The antibody covers a face of a bacterial YcfA family protein built around one helix, with a strand and loops alongside and the target's C-terminus at one edge. All structures and outcomes here are computed, and none is measured.

Target: MSKWTATKAKYVLAALLQIGWNIKRQSGSHRILSRSNWPDYVFAFHDNEEIGPRMLARIAKHTGLRPEDL

Starting Fv: VH: QVQLVQSGAEVKKPGASVKVSCKASGYTSGIYFNHWVRQAPGQGLEWMGTIPPYSDSINYAQKFQGRVSMTRDTSTSTVYMELSSLRYEDTAVYYCARFVYRRVIIGGRLTYTEKSYWGQGTLVTVSS VL: QSVLTQPASVSGSPGQSITISCTGTSSDVDLIDSLSWYQQHPGKAPKLMIYEATNRASGVSSRFSGSKSGNTASLTISGLQAEDEADYYCFSNPNPLTGVFGGGTKLTVL

The two are predicted to dock like this:
């Protein structure tokens, strides 16, 4: 299992958009992301916020993000 | 290194449409997004919109919503910007740009350096 | 609707330092944190100088530095040279699908 490295939310979002997620709706700091054949995911992070390894693993579970996508 | 080469200058009449192409030489490793930016004569830079490489989350500046369309052809590494219902004030140099995030690990954290690559610009003149 | 305000012009003599400001009008703290500075000579495409408010882009002279305080970012050019005469734009891209430019600042080297 690959290890996650702490990453700013701005770049996590950029990686999600690169692997096929779309911004369906945005309200303040909450972005609803969509991808075909995946449930919608709420990405609720301030862009300059650092996302730690535990939270990255949770995001990966819901989005299919992998460490190499970062 | 990536190079962005845009289609040539165009002269259009008011009410017409223009489609500008931007071809990338080679493939950029890393995370990147393609942008369109224009500059009217003697004026500042104006962001028009962003097209991601692999998703349909295309975002247009509100000013151009309804008149601009951005598309891509991944087989030719080309992105396009089409502006319709042209007016005299749409006379400008239109730039494509690619903003690239390259990963770096510093102090046990994944961060990024940033680079931008710009096409040579395409002059679109709207004239009767 | 631009949320980034720059002075229209600044000037300096060779060898001096000058500072160009870019002030946000939004309460979004990311606006300044995700700010870049671009240099543009006449007839040329813009060139990235500074990203994330303070980081020099690759190949950019150490005479160029970026800083931020509160809702204002600043570009400082030390040891001013004739070739620094150009237009300078701040640009904010906190969401990778968005962008906003400041109005631009003309730097004149006297």
């Amino acid at each position: 299992m690959s290890k996650w490295t702490a990453t700013k939310a701005k770049y996590v979002l950029a990686a999600l958009l690169q692997i096929g997620w779309n911004i369906k709706r945005q309200s303040g700091s909450h972005r609803i992301l969509s991808r075909s054949n995946w449930p919608d995911y709420v990405f609720a992070f301030h862009d300059n916020e650092e996302i730690g390894p535990r939270m990255l693993a949770r995001i990966a579970k819901h989005t299919g993000l992998r460490p190499e996508d970062l | 290194q990536v190079q962005l080469v845009q289609s040539g200058a165009e002269v259009k009449k008011p009410g017409a449409s223009v489609k500008v192409s931007c071809k990338a030489s080679g493939y950029t490793s890393g995370i990147y997004f393609n942008h369109w930016v224009r500059q009217a004569p003697g004026q500042g830079l104006e962001w028009m919109g962003t097209i991601p490489p692999y998703s349909d989350s295309i975002n247009y500046a509100q000013k151009f919503q309804g008149r601009v369309s951005m598309t891509r052809d991944t087989s030719t590494s080309t992105v396009y910007m089409e502006l319709s219902s042209l007016r005299y004030e749409d006379t400008a140099v239109y730039y494509c740009a690619r903003f690239v995030y390259r990963r770096v690990i510093i102090g046990g954290r994944l961060t990024y350096t940033e680079k931008s690559y710009w096409g040579q610009g395409t002059l679109v003149t709207v004239s009767s | 609707q631009s949320v980034l305000t720059q002075p229209a012009s600044v000037s300096g003599s060779p060898g001096q330092s000058i500072t160009i400001s870019c002030t946000g009008t939004s309460s979004d703290v990311d606006l300044i944190d995700s700010l870049s500075w671009y240099q543009q000579h006449p007839g040329k495409a813009p060139k990235l100088m500074i990203y994330e408010a303070t980081n020099r882009a690759s190949g950019v002279s150490s005479r160029f530095s970026g800083s931020k305080s509160g809702n204002t970012a600043s570009l400082t050019i030390s040891g001013l040279q004739a070739e620094d005469e150009a237009d300078y734009y701040c640009f904010s891209n906190p969401n990778p699908l968005t962008g906003v430019f400041g109005g631009g600042t003309k730097l004149t080297v006297l």

Numbering is sequential along each chain, not by an antibody scheme. At the start, the target helix presents Y11, A14, A15 and L17 to nonpolar and aromatic side chains from both antibody chains. CDR-H2 runs beside target G20 to I23, CDR-H3 reaches target T5 and L70, and light-chain E52 pairs with target K8 and K10. Each mutant is built on the best design so far, the template, and compared with it.

## Mutant 1: CDR-H2 and CDR-H3

With heavy-chain S55G+D56T+R109G, the antibody is predicted to bind far more loosely. In the template, heavy-chain S55 hydrogen-bonds to target W21 and N22, the heavy-chain D56 backbone also bonds to N22, and heavy-chain R109 forms a salt bridge with target E50. The mutant cannot be placed reliably, and the loss cannot be assigned to one change.

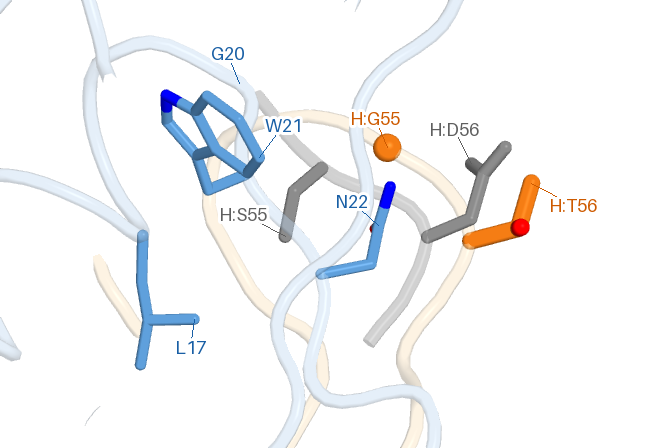
Heavy-chain S55G+D56T laid onto the template's pose, with old side chains gray, new ones orange, and target L17, G20, W21 and N22 blue. Each close-up shows one of several predicted models, with close polar atoms joined by dashes; the discussion ignores those that don't recur across predictions.

## Mutant 2: heavy-chain 101

Heavy-chain Y101S gives a much weaker predicted binder. The tyrosine lies against target Y11 and A14, and without it no dependable binding mode emerges. Serine is probably too small and polar to cover this part of the helix.

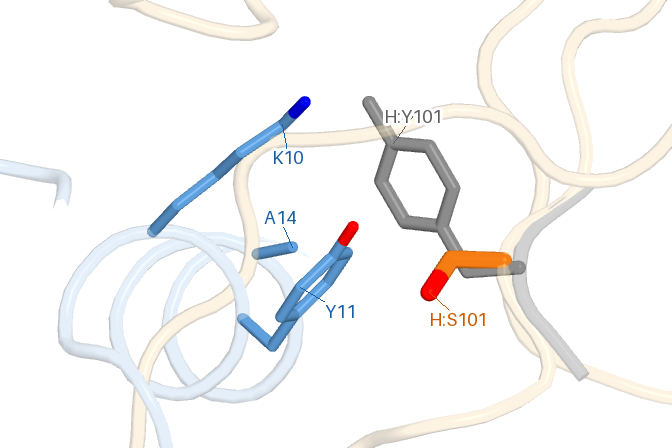
Heavy-chain Y101S laid onto the template's pose, beside target K10, Y11 and A14.

## Mutant 3: both CDR3 loops

The modelled interaction suffers badly with heavy-chain Y101S plus light-chain P94G+L97I. In the template, light-chain L97 rests on target L17 and I23, while light-chain P94 only grazes target K10 and D47. The mutant's placement is uncertain. Since Y101S is so damaging alone, we learn little about the light-chain changes.

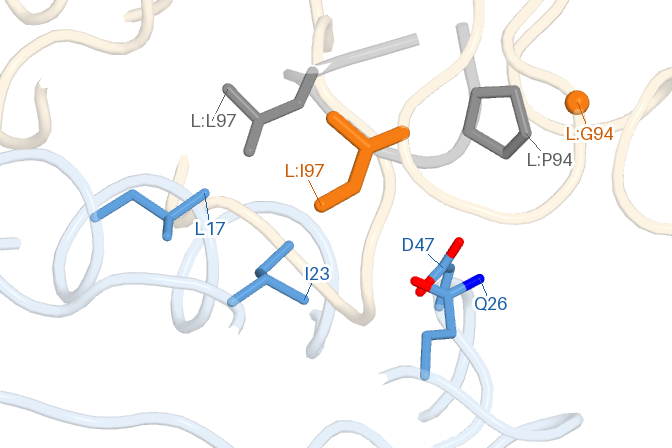
Light-chain P94G+L97I laid onto the template's pose, with target L17, I23, Q26 and D47.

## Mutant 4: heavy-chain 109

If heavy-chain R109L is made, the antibody is expected to bind better. Arginine's salt bridge to target E50 gives way to leucine packing along target A6, T7, K8 and E50. An exposed salt bridge competes with water, so broader packing may be worth more here. Elsewhere, heavy-chain P53 gains contact with target Q18, while heavy-chain S55 and D56 lose their hydrogen bonds to the target's W21–N22 segment. This mutant becomes the template.

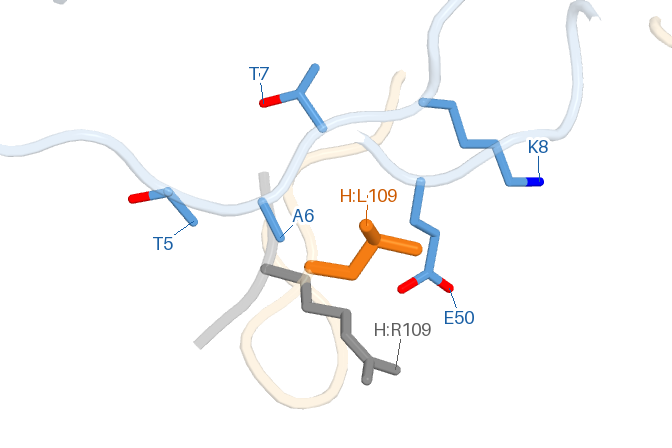
Heavy-chain R109L beside target T5, A6, T7, K8 and E50.

## Mutant 5: CDR-H3, CDR-L1 and CDR-L3

Heavy-chain L110I plus light-chain S34D+P96L is predicted to engage the target more strongly than the template. Light-chain 34 trades a hydrogen bond with target D47 for a salt bridge to target K10, as heavy-chain E114 loses its own bridge to that lysine. Light-chain 96 shifts its packing from target A14 and L17 to K10 and Y11. Heavy-chain I110 keeps the contact with target T5 and the backbone bond to A6, but lets go of T7 and L70. Heavy-chain S55 regains its hydrogen bonds.

Giving target K10 both an acid and a nonpolar neighbour plausibly helps, though no change is isolated. All three are carried forward.

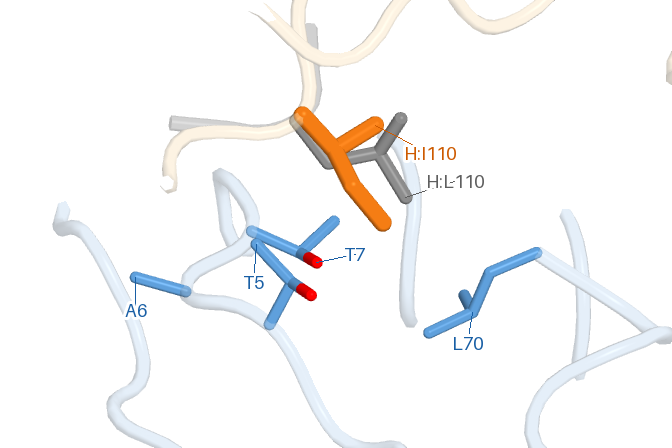
Heavy-chain L110I with target T5, A6, T7 and L70.

## Mutant 6: CDR-H2, CDR-L1 and CDR-L3

Heavy-chain S57N plus light-chain D30E+N95R sharply reduces predicted affinity. Of the three original residues, only heavy-chain S57 is firmly engaged, touching target I23 and hydrogen-bonding to its backbone. Light-chain D30 has no lasting contact, and light-chain N95 just brushes target R31 and D47. Without a trustworthy mutant structure, the cause stays open.

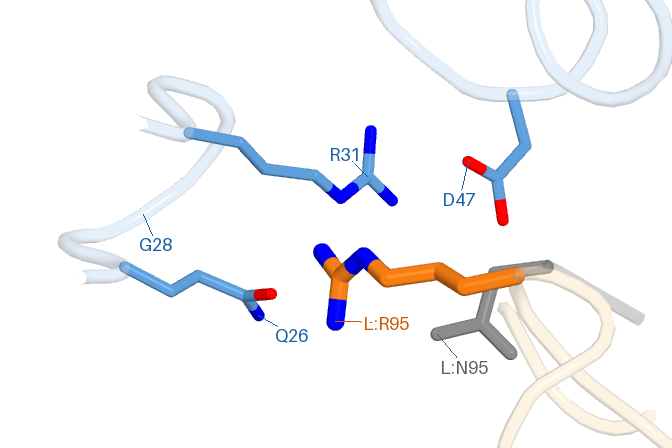
Light-chain N95R with target Q26, G28, R31 and D47.

## Mutant 7: heavy-chain 54

Once heavy-chain Y54G is made, the antibody is predicted to bind more tightly. Tyrosine leans on target Q18, whereas glycine hardly reaches the target. Heavy-chain P53 now packs against Q18 instead, and light-chain N95 settles onto target R31. Hydrogen bonds to target Q18 and W21 are lost, as is the contact between heavy-chain Y112 and target L70. Removing the ring may let the loops seat better, although the contacts do not clearly account for the gain. Y54G joins the template.

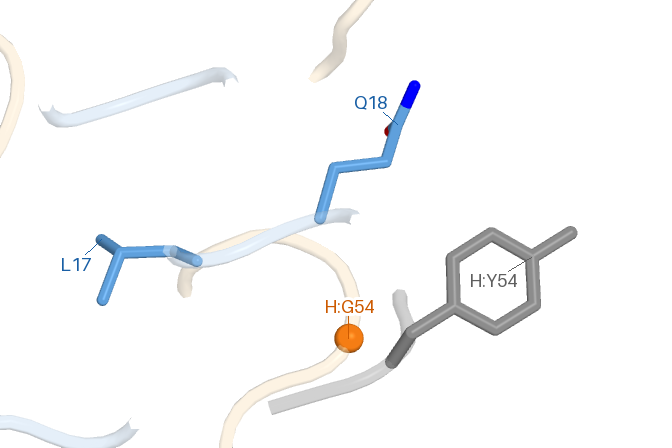
Heavy-chain Y54G beside target L17 and Q18.

## Mutant 8: both CDR3 loops

Heavy-chain R103S+Y112V plus light-chain N95R makes a far weaker binder in the prediction. Heavy-chain R103 packs against target L70 and hydrogen-bonds to its backbone; serine gives up both and touches target Y11, which heavy-chain V112 still contacts. Light-chain R95 reaches target Q26 and G28 but sits against target R31, another positive residue. Hydrogen bonds to target N22, I23 and N48 also go. Releasing the target's C-terminus is one of several possible causes.

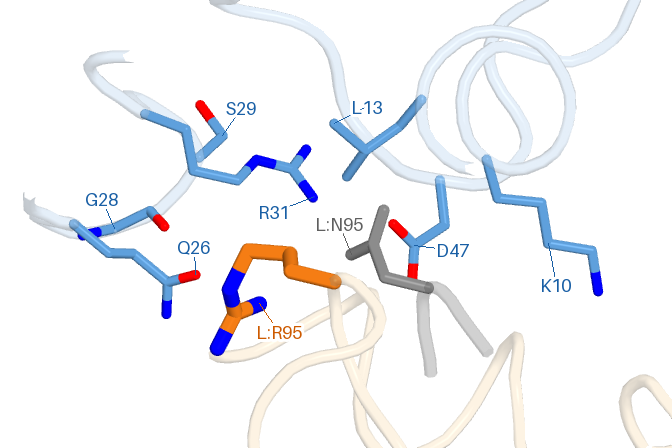
Light-chain N95R among target L13, Q26, G28, R31 and D47.

## Mutant 9: CDR-H1, CDR-H2 and CDR-L3

The computed interaction suffers greatly with heavy-chain I31H+S55N plus light-chain L97F. The histidine keeps contact with target A14 and A15 and adds a hydrogen bond to Q18, and the phenylalanine reaches target I23. The asparagine, however, loses serine's hold on target L17 and N22, and light-chain E52 loses its salt bridge to target K8. The damage cannot be apportioned from this mutant alone.

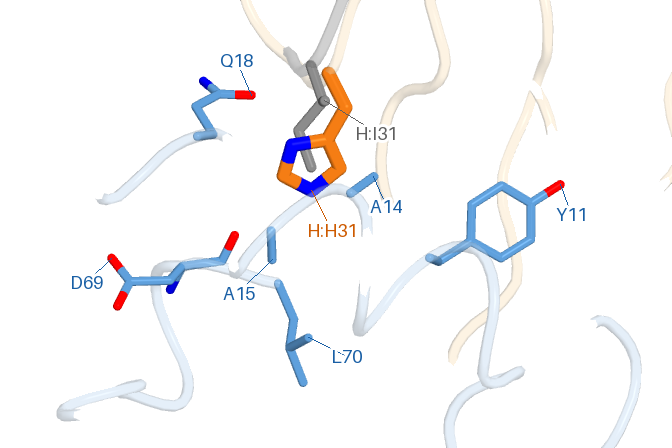
Heavy-chain I31H with target Y11, A14, A15 and Q18.

## Mutant 10: light-chain 97

If light-chain L97F is made alone, the antibody is expected to bind far worse. The template's leucine only skims target L13, L17, I23 and R31, while phenylalanine presses against the first three. Yet light-chain E52 again loses target K8, and heavy-chain R103 loses its hydrogen bond to target L70. The larger ring may shift the whole antibody, gaining local packing at the expense of distant polar contacts.

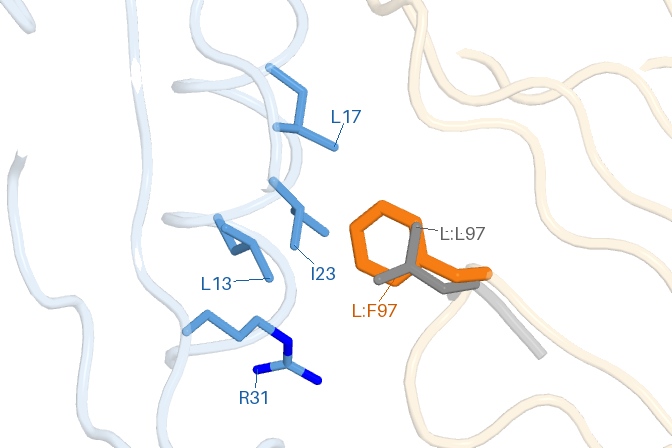
Light-chain L97F beside target L13, L17, I23 and R31.

## Mutant 11: heavy-chain 55

Heavy-chain S55P is modelled as engaging the target much less strongly than the template. Serine touches target L17 and hydrogen-bonds to N22; proline lies against target G20 and N22 instead. Although heavy-chain S57 picks up a bond to N22, proline lacks the hydroxyl and restricts the backbone, which may not suit this turn.

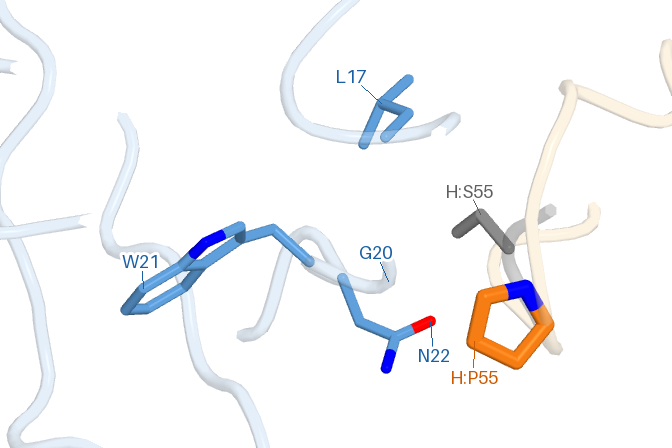
Heavy-chain S55P with target L17, G20, W21 and N22.

## Mutant 12: heavy-chain 31

Heavy-chain I31N is strongly affinity-reducing in the prediction. Isoleucine covers target A14 and A15, whereas asparagine leaves them for target Q18, which heavy-chain P53 no longer contacts. Alanine methyl groups offer an amide no hydrogen-bonding partner, so lost nonpolar cover is the likely cost. New contacts elsewhere with target L17, D47 and L70 do not compensate.

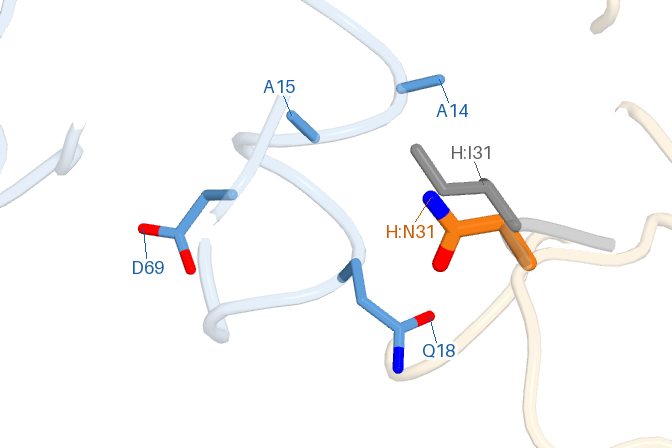
Heavy-chain I31N beside target A14, A15, Q18 and D69.

## Mutant 13: the three heavy-chain loops

With heavy-chain I31L+P52Y+R103G, predicted binding is far looser. The changes reshape the side chain over target A14 and A15, put a large ring where proline scarcely meets target L17, and remove the arginine that holds target L70. No reliable pose results, so any of them could be responsible.

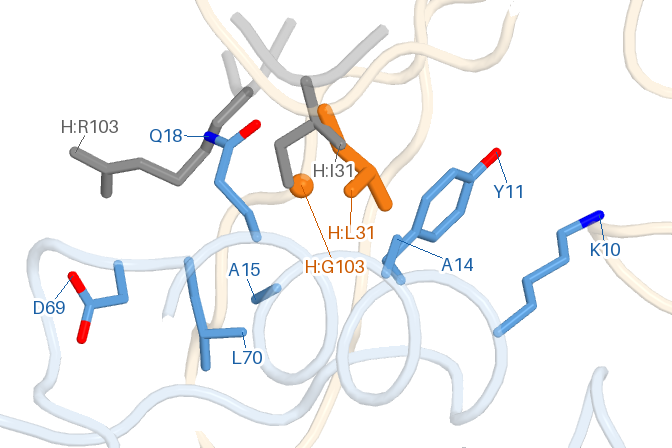
Heavy-chain I31L+R103G laid onto the template's pose, with target Y11, A14, A15, Q18 and L70.

## Mutant 14: CDR-H1 and CDR-H3

Heavy-chain Y32Q+F33H+R103T is computed to be much the weaker binder. In the template, heavy-chain Y32 is marginal, F33 rests on target A14, and R103 holds target L70. The mutant has no well-defined placement. This is the third poor result involving heavy-chain R103, which is suggestive, but each includes other changes.

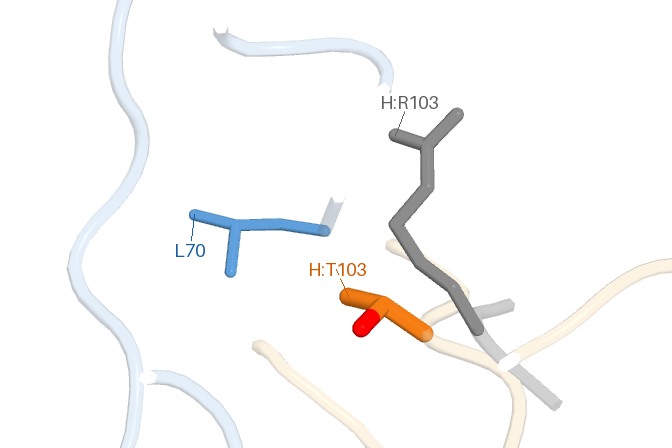
Heavy-chain R103T with target L70.

## Mutant 15: heavy-chain 55

The predicted interaction suffers with heavy-chain S55R, though less than with proline. Arginine makes only glancing contact with target N22, giving up serine's hydrogen bond there and its packing against target L17. A long side chain seems to fit this close approach poorly.

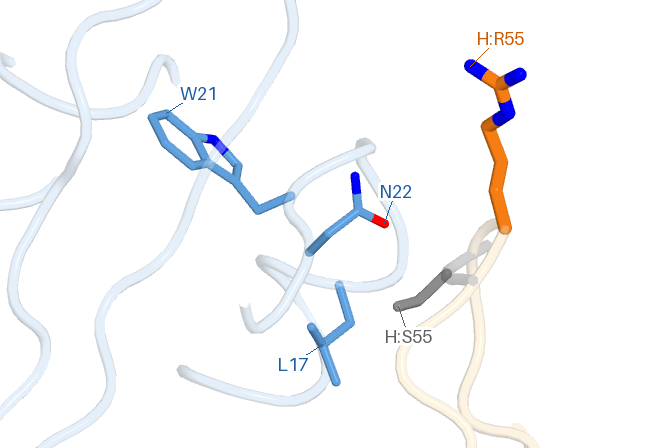
Heavy-chain S55R beside target L17, W21 and N22.

## Mutant 16: heavy-chain 56

If heavy-chain D56G is made, the antibody is expected to bind about equally well. This position bonds to target N22 through its backbone, which glycine still does, so the side chain appears dispensable. Heavy-chain S55 and S57 lose hydrogen bonds, while heavy-chain F33 gains contact with target L17 and light-chain D30 bonds to the backbone of target D47. The template stays as it is.

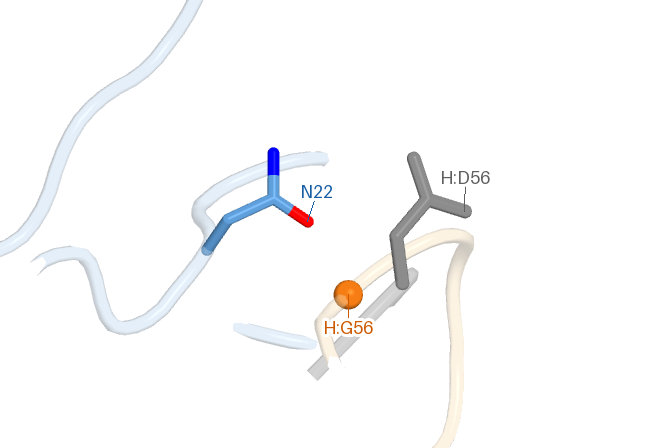
Heavy-chain D56G with target N22.

## What the target asks of a binder

The best design is mutant 7, carrying heavy-chain Y54G+R109L+L110I and light-chain S34D+P96L. It is predicted to bind far better than the start, and its interface is modelled with confidence.

Final Fv: VH: QVQLVQSGAEVKKPGASVKVSCKASGYTSGIYFNHWVRQAPGQGLEWMGTIPPGSDSINYAQKFQGRVSMTRDTSTSTVYMELSSLRYEDTAVYYCARFVYRRVIIGGLITYTEKSYWGQGTLVTVSS VL: QSVLTQPASVSGSPGQSITISCTGTSSDVDLIDDLSWYQQHPGKAPKLMIYEATNRASGVSSRFSGSKSGNTASLTISGLQAEDEADYYCFSNPNLLTGVFGGGTKLTVL

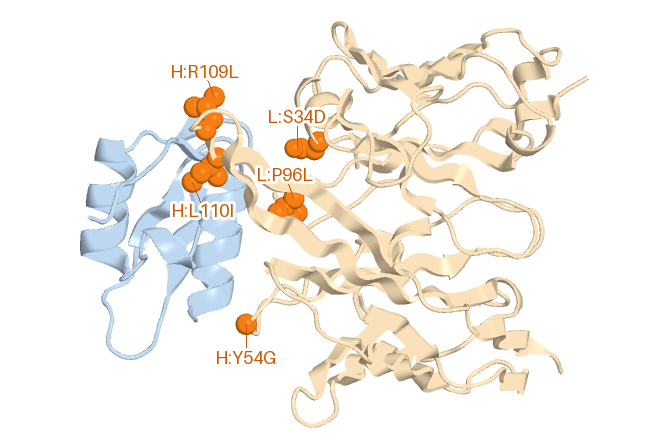
The whole final complex, with the target pale blue, the antibody pale orange, and side chains that differ from the start as orange spheres.

The predictions favor nonpolar cover over the target helix. The clearest cases are an aromatic ring at heavy-chain 101 against target Y11 and an aliphatic side chain at heavy-chain 31 over target A14 and A15; a small polar replacement at either is very costly. Heavy-chain F33 and Y112 and light-chain L96 complete this patch.

Beside it, they favor acids facing the target's lysines: light-chain E52 for K8 and K10, and light-chain D34 for K10, though neither is tested alone. In CDR-H3, leucine is preferred to arginine at heavy-chain 109, even though it is not among the final design's firm contacts, and heavy-chain R103 is probably worth keeping on target L70.

Along target L17 to I23, the predictions favor small CDR-H2 residues, with glycine at heavy-chain 54 and serine at 55. Serine's fit may matter more than its hydrogen bond, which mutants 4 and 16 lose without a net penalty. Heavy-chain 56 contributes through its backbone. The changes to avoid on this side are proline or arginine at heavy-chain 55 and phenylalanine at light-chain 97, where extra local packing comes with a much poorer predicted complex.